# Editing a nanobody against a DUF7673 protein

The target was a DUF7673 domain-containing protein from Thioalkalivibrio.

Target sequence: MPRIATVDADQALDRLLDVALNHSGQARSVRRVLLACYNAPEWPLDLSDLRGLDPDLQASALTAIGLFMEGSDLYKHRPEAPWQAIWDLACQETEDGDRTR

Starting nanobody, numbered sequentially along its chain: EVQLVESGGGLVQPGGSLRLSCAASGRTRGIYGMAWYRQAPGKGRELVAGIRPFDVTTYADSVKGRFTISRDNAKNTLYLQMNSLRPEDTAVYYCAALWWRDVVGNTLPLEDMSYWGQGTLVTVSS

Computed backbone of the complex, before any changes:
């Protein structure tokens, strides 16, 4: 059985937020993890997106999900992070996808 | 399209409490912020309280300390807990939502709302 890697909570959040505003497929998946941990009914997480992440981002995502499962509000631990910009970019991505249908 | 349906209005004595609810449905991903407005007879519509992503809230000075806005993400429902009600709180209360592309600036209160509910009447009288 392969072992699942996890990392320290502060390291995980910092790593995810460092990537979150990038313009890449991994950044898109990172944004979805963060938004799912804020408002899961509106931002359902597709597990297949996690498989495309580099191993350090996978470990960070798992740690963030674990914190969410324990009742933590991730945005309260990093109030200076660009949460609004992350949300806006995800909204634009969703709208662009809807238009191409 | 977003539909907003308010409930919880009614007649209450001064000093009493009410809790208003606003159920949001439809294409709700992309709602930047939600707010409660009220309109008293013969007056303009005024912002009561607003909430935007990550639970950033604002309140009109006249209701601070008495009213609490909140949102239940699982139910997609906005609430307004109104305590210590006064006769001047009598109004039709409207739920409103702002679509993210309609945002001007990055602050509360929310001025140009994209969607409105039909309103729920709150009457505070002895």
């Amino acid at each position: 059985m392969p072992r699942i890697a996890t990392v320290d909570a502060d390291q995980a959040l910092d790593r995810l937020l460092d990537v979150a505003l990038n313009h890449s497929g991994q950044a898109r998946s990172v944004r979805r993890v963060l938004l799912a941990c804020y408002n899961a009914p509106e931002w359902p997480l597709d597990l297949s997106d996690l498989r495309g992440l580099d191993p350090d981002l996978q470990a960070s995502a798992l740690t963030a999900i674990g914190l969410f499962m324990e009742g933590s509000d991730l945005y309260k631990h990093r109030p200076e992070a660009p949460w609004q910009a992350i949300w806006d970019l995800a909204c634009q991505e969703t709208e662009d996808g809807d238009r191409t249908r | 399209e977003v539909q907003l349906v308010e409930s919880g209005g009614g007649l209450v004595q001064p000093g009493g409490s009410l809790r208003l609810s606003c159920a949001a449905s439809g294409r709700t991903r992309g709602i930047y912020g939600m707010a409660w407005y009220r309109q008293a007879p013969g007056k303009g519509r005024e912002l009561v309280a607003g909430i935007r992503p990550f639970d950033v809230t604002t309140y009109a000075d006249s209701v601070k300390g008495r009213f609490t806005i909140s949102r239940d993400n699982a139910k997609n429902t906005l609430y307004l807990q109104m305590n210590s009600l006064r006769p001047e709180d009598t109004a039709v209360y409207y739920c409103a939502a702002l679509w993210w592309r309609d945002v001007v600036g990055n602050t509360l209160p929310l001025e140009d709302m994209s969607y409105w509910g039909q309103g729920t009447l709150v009457t505070v009288s002895s």

All structures and binding changes described here were predicted by computer, not measured in the lab.

## CDR1 and the target's helical surface

With Y32F introduced in CDR1, the predicted affinity of the binder for the target held about steady. Binder Y32 had rested against target Q84 and W87, and phenylalanine did the same, suggesting that the hydroxyl contributed little. The edit was not kept.

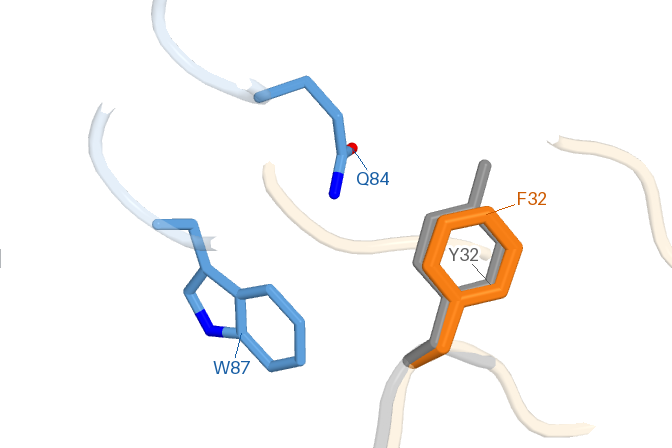
Y32F beside target Q84 and W87, with the old side chain in gray, the new one in orange and target residues in blue. Throughout, dashed lines are the polar contacts of just the one model drawn; the description keeps to bonds found in a majority of the models.

The next candidate modeled G30Y, which appeared to enhance binding. Glycine had only grazed target W87 and C91. Tyrosine lay against target C91, T94 and E95, with hydrogen bonds to the T94 side chain and the backbone of T94 and E95. A ring with a polar tip probably suited this stretch of helix because it could both cover surface and form hydrogen bonds. This became the best design so far.

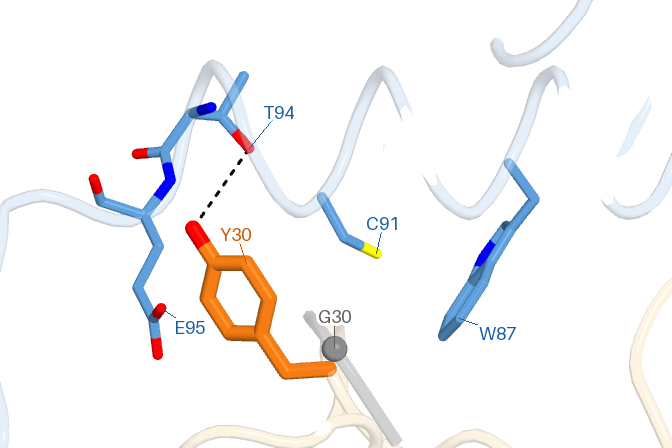
G30Y with target W87, C91, T94 and E95.

## Aromatic and charged contacts across the loops

The R29T and F54R edits together sharply reduced predicted affinity, and no reliable bound arrangement emerged. In CDR1, R29 had lain against target E42 and W43 and hydrogen-bonded with E42. In CDR2, F54 had nestled among target Y38, Y75, W83 and W87. A charge would plausibly be costly among those rings, but neither edit could be blamed alone.

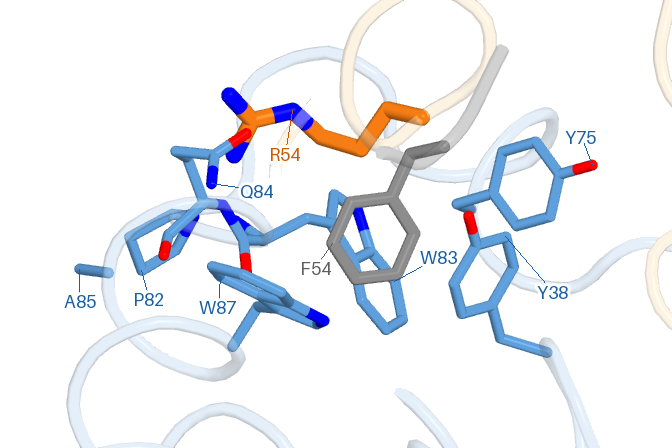
F54R laid onto the earlier design's pose, near target Y38, Y75, W83 and W87.

W100E, in CDR3, left the binder's predicted hold looser than that of the best design so far. Tryptophan had spanned target W87, C91, Q92 and E95. Of these, glutamate kept only W87, although it added a salt bridge to target R99. Binder Y30 also lost its contacts with target E95. The new charge pair apparently could not replace a broad ring lying along the helix.

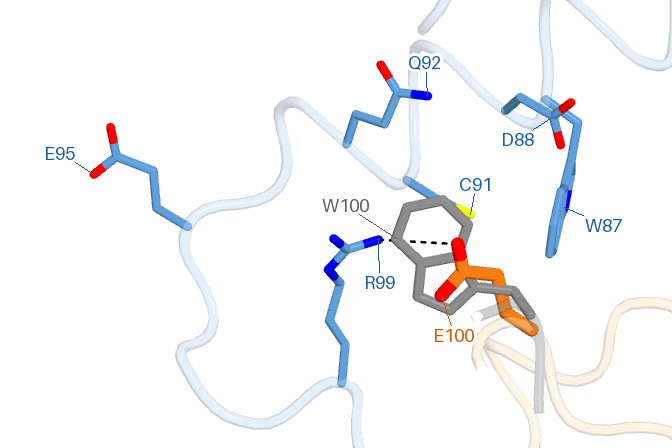
W100E with target W87, C91, Q92, E95 and R99.

For Y30Q with W99E, the prediction was much weaker binding. Binder Y30 had covered target C91, T94 and E95, while W99 in CDR3 had only brushed E95. The candidate could not be placed on the target with confidence. Losing the tyrosine ring and bringing an acid near target E95 were both plausible costs.

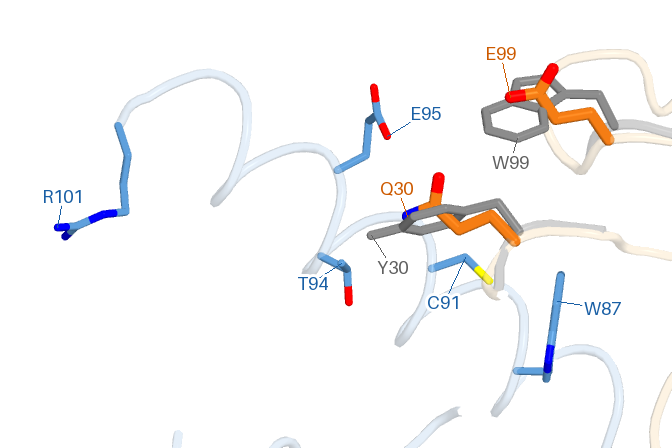
Y30Q and W99E with target W87, C91, T94 and E95.

When edited by Y30Q and W99D, the binder was expected to bind far less strongly. Its position was again uncertain, so no new contacts could be read. Shortening the acid at binder position 99 offered no rescue, and because both candidates shared Y30Q, the effects of the two positions remained entangled.

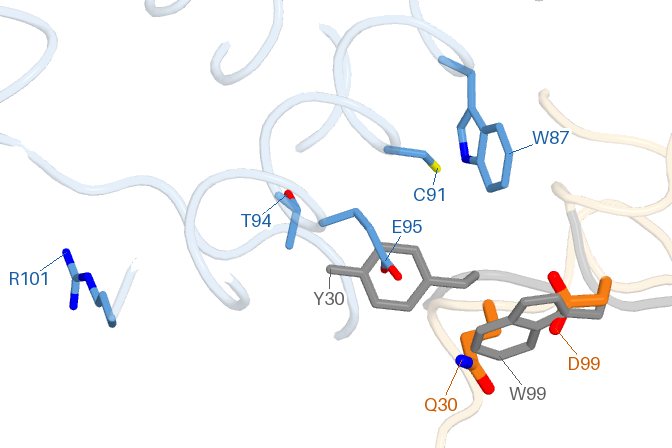
Y30Q and W99D with target W87, C91, T94 and E95.

With F54H and R101E introduced, predicted affinity fell steeply, leaving no dependable model of the complex. Binder F54 had occupied the target's aromatic cluster, and binder R101 in CDR3 had formed a salt bridge with target E95. Histidine offered a smaller, more polar ring, while glutamate put a negative charge where a positive one had faced an acid. Either could have contributed.

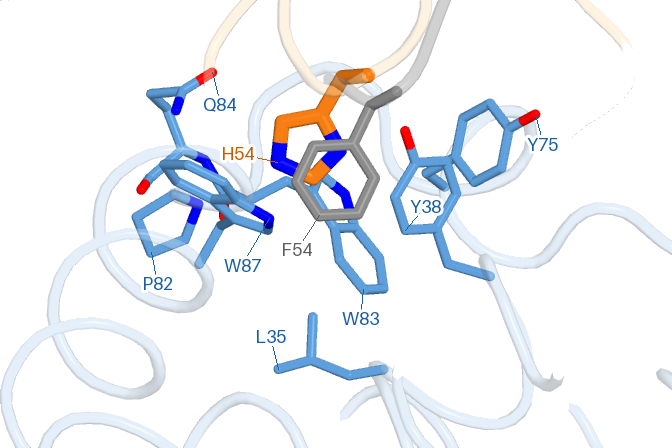
F54H laid onto the earlier design's pose, near target L35, Y38, Y75, W83 and W87.

Y30A and F54Y were modeled together and appeared to impair binding severely. No trustworthy pose was found. Alanine lacked the ring and hydroxyl that binder Y30 had presented to target C91, T94 and E95. Tyrosine at binder position 54 added a hydroxyl that the aromatic cluster may have had no room for, although that edit was not tested alone.

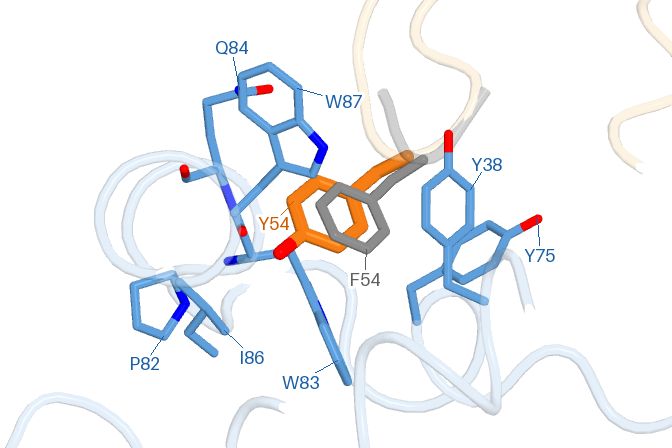
F54Y laid onto the earlier design's pose, near target Y38, Y75, W83 and W87.

The R29P and W100E edits greatly reduced computed affinity, and the binder's placement became unclear. W100E alone had been less damaging, which suggested an added cost from proline. Binder R29 had used its backbone to hydrogen-bond with target E42. Proline, with its constrained backbone and no amide hydrogen, was probably a poor substitute there.

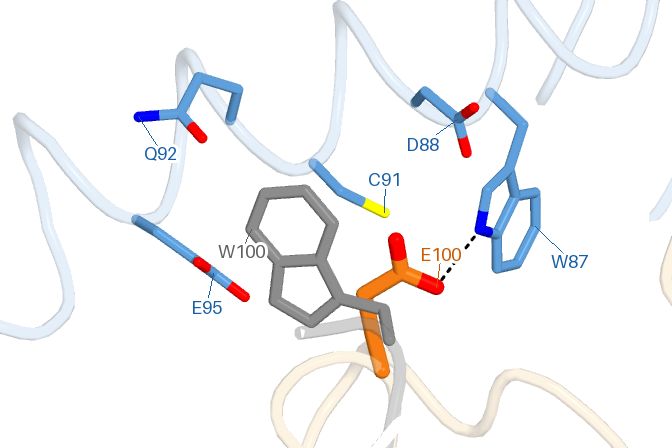
W100E with target W87, D88, C91, Q92 and E95.

## CDR2 and the target's aromatic cluster

P53D left the modeled hold on the target far looser than that of the best design so far, which still carried only G30Y. Binder P53 had sat against target Q84 and W87, whereas the aspartate candidate had no convincing bound pose. The edit may have pressed a charge against the tryptophan ring, or relaxed a loop shape that positioned binder F54.

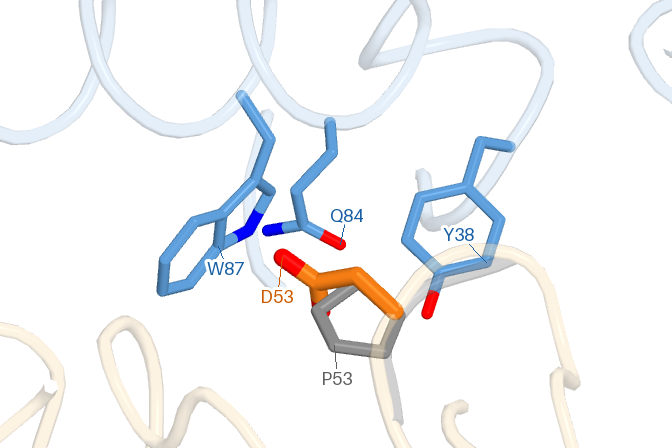
P53D laid onto the earlier design's pose, near target Y38, Q84 and W87.

For F54L, the prediction was reduced binding. Leucine still touched target Y75 and W83, but lost the packing against Y38 and W87 and the backbone hydrogen bond to Y38. Binder P53 also parted from target W87, and framework residues N73 and N76 lost hydrogen bonds to target Y38 and E42, respectively. Hydrophobicity alone seemed insufficient: the flat phenyl ring probably filled the cluster and helped seat other parts of the binder.

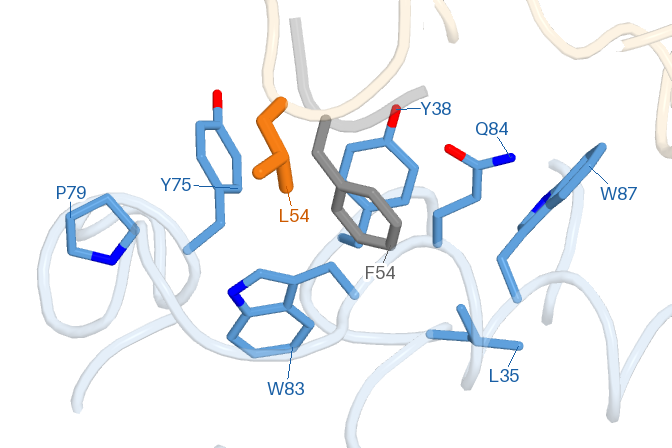
F54L among target L35, Y38, Y75, W83 and W87.

Once edited by T28Y and F54Y, the binder was predicted to bind much less strongly, and its contacts could not be assigned reliably. T28 in CDR1 had hydrogen-bonded to target E42, an interaction that a bulky tyrosine might not reproduce. Both candidates containing F54Y had now fared badly, which cast suspicion on the extra hydroxyl without isolating it.

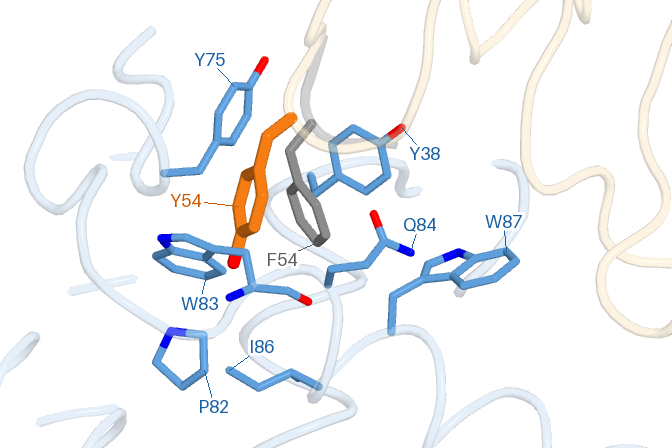
F54Y laid onto the earlier design's pose, with target Y38, Y75, W83, I86 and W87.

## CDR1, CDR3 and the target's acidic residues

With I31R introduced in CDR1, computed affinity fell sharply. Isoleucine had made only glancing contact with target W87, while arginine formed a salt bridge with target E42. Meanwhile, binder Y32 lost its packing against target W87, and binder N76 lost its hydrogen bond to E42. Arginine may have competed for an acid that already had partners, but the contacts did not fully explain so large a drop.

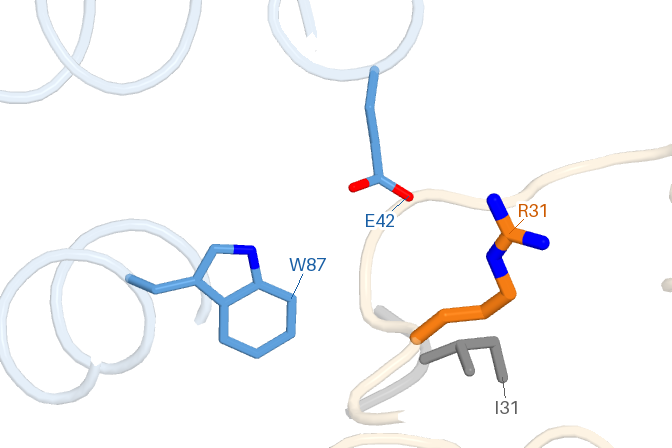
I31R with target E42 and W87.

The next candidate modeled Y32F with V103R, and the pair appeared to enhance binding. Binder F32 preserved the contacts with target Q84 and W87. In CDR3, V103 had made no lasting contact, but arginine reached target D88 and formed a salt bridge. Since Y32F alone had been neutral in the starting design, the gain probably came from this charge pair. Both edits joined G30Y in the best design so far.

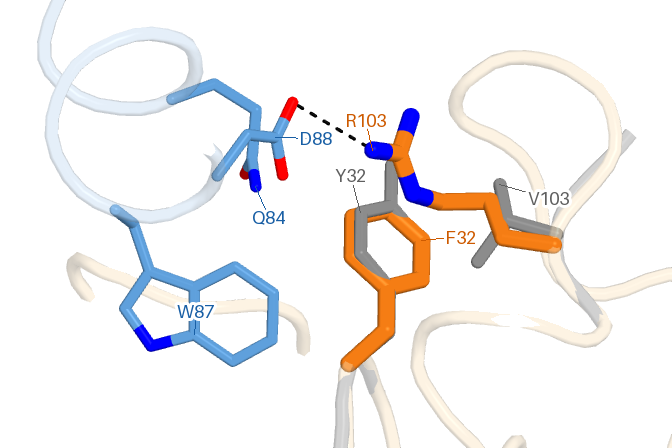
Y32F and V103R with target Q84, W87 and D88.

The R27K and R29L edits, both in CDR1, greatly reduced predicted affinity. Binder R27 had skimmed target E95, D98 and T100, and lysine found no stable partner. L29 still lay against target E42 and W43 but lacked the hydrogen bonds that R29 had made with E42. The binder shifted, and its W100 and R101 lost a hydrogen bond and packing, respectively, with target E95. The bonds to E42 may have helped orient the binder, although the two edits were not separated.

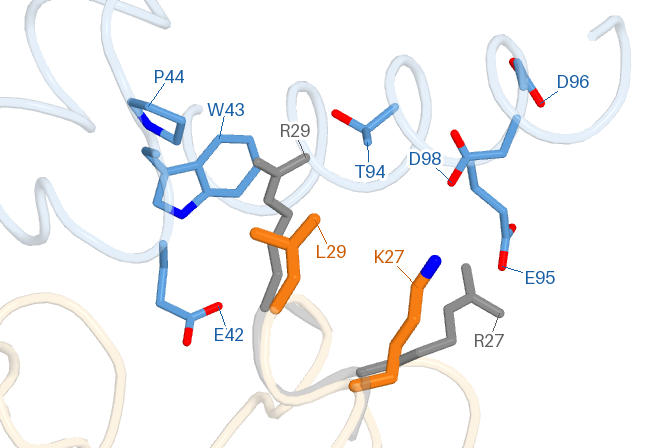
R27K and R29L with target E42, W43, E95 and D98.

R29I with S114T left the predicted hold far looser than that of the best design so far, with no well-defined complex. S114 in CDR3 had only just reached the target's R101, whereas binder R29 had been closely engaged with target E42 and W43. That made the loss of arginine the likelier cause, though an effect of S114T could not be excluded.

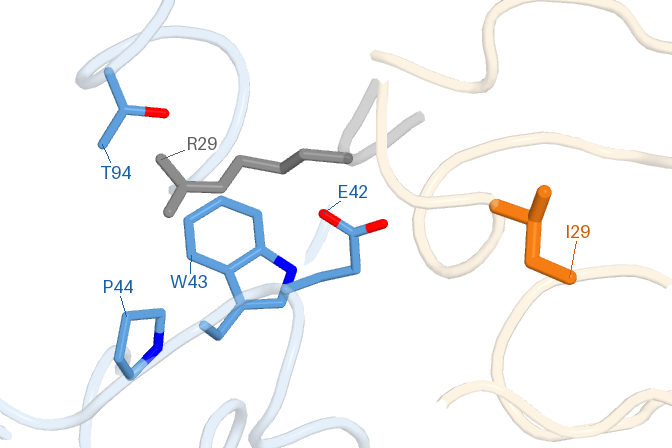
R29I laid onto the earlier design's pose, near target E42, W43, P44 and T94.

For W99Y with R103K, the prediction was stronger binding. Binder W99 had been leaning on target R99, while tyrosine instead lay against target E95 and hydrogen-bonded to it. Binder K103 kept the salt bridge to target D88. Other binder contacts around E95 rearranged: R27 gained a salt bridge to it, and W100 and R101 stopped packing against it. The new polar contacts offered a plausible explanation, but neither edit could take sole credit. Both were kept.

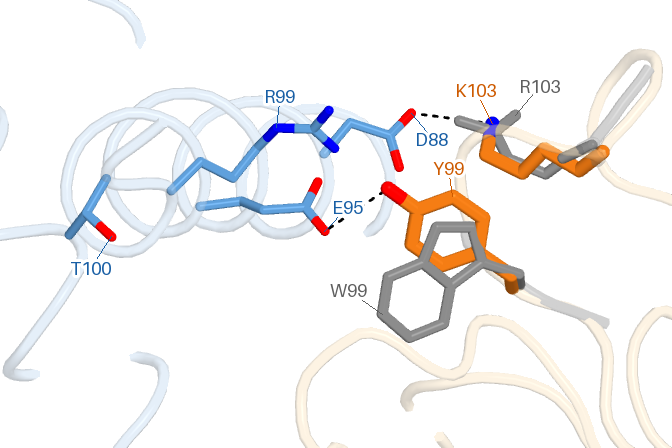
W99Y and R103K with target D88, E95, R99 and T100.

## The interface as a whole

The best design overall carried G30Y, Y32F, W99Y and V103K, and was predicted to bind far better than the starting nanobody.

Final sequence: EVQLVESGGGLVQPGGSLRLSCAASGRTRYIFGMAWYRQAPGKGRELVAGIRPFDVTTYADSVKGRFTISRDNAKNTLYLQMNSLRPEDTAVYYCAALYWRDKVGNTLPLEDMSYWGQGTLVTVSS

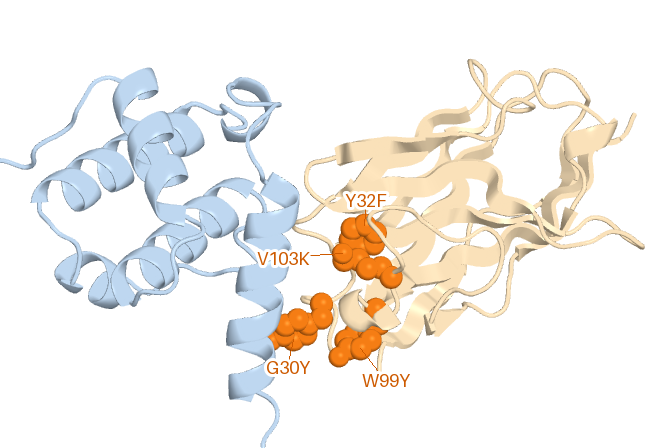
The whole final complex, with the target in pale blue, the binder in pale orange and side chains that differ from the start as orange spheres.

The predictions favored a binder that laid rings against the target's helical surface. Phenylalanine at binder position 54 fitted among target L35, Y38, Y75, W83 and W87, with proline beside it at 53. Binder Y30 and W100 covered the helix around target C91, and either phenylalanine or tyrosine served at position 32.

Around this core, the predictions favored hydrogen-bond donors and positive charges facing the target's acids. Binder T28, R29 and N76 engaged target E42, while binder R27, Y99 and R101 engaged target E95. A long basic side chain at binder position 103, lysine or arginine, reached target D88.

Single edits argued against an acid at binder position 53 or 100, leucine at 54, and arginine at 31, where even a new salt bridge came with much weaker predicted binding. Paired edits argued, less specifically, against replacing binder R29 or Y30, placing acids at 99 or 101, or making position 54 more polar. Overall, the predictions favored adding contacts from underused positions while preserving the aromatic core and the hydrogen bonds around target E42.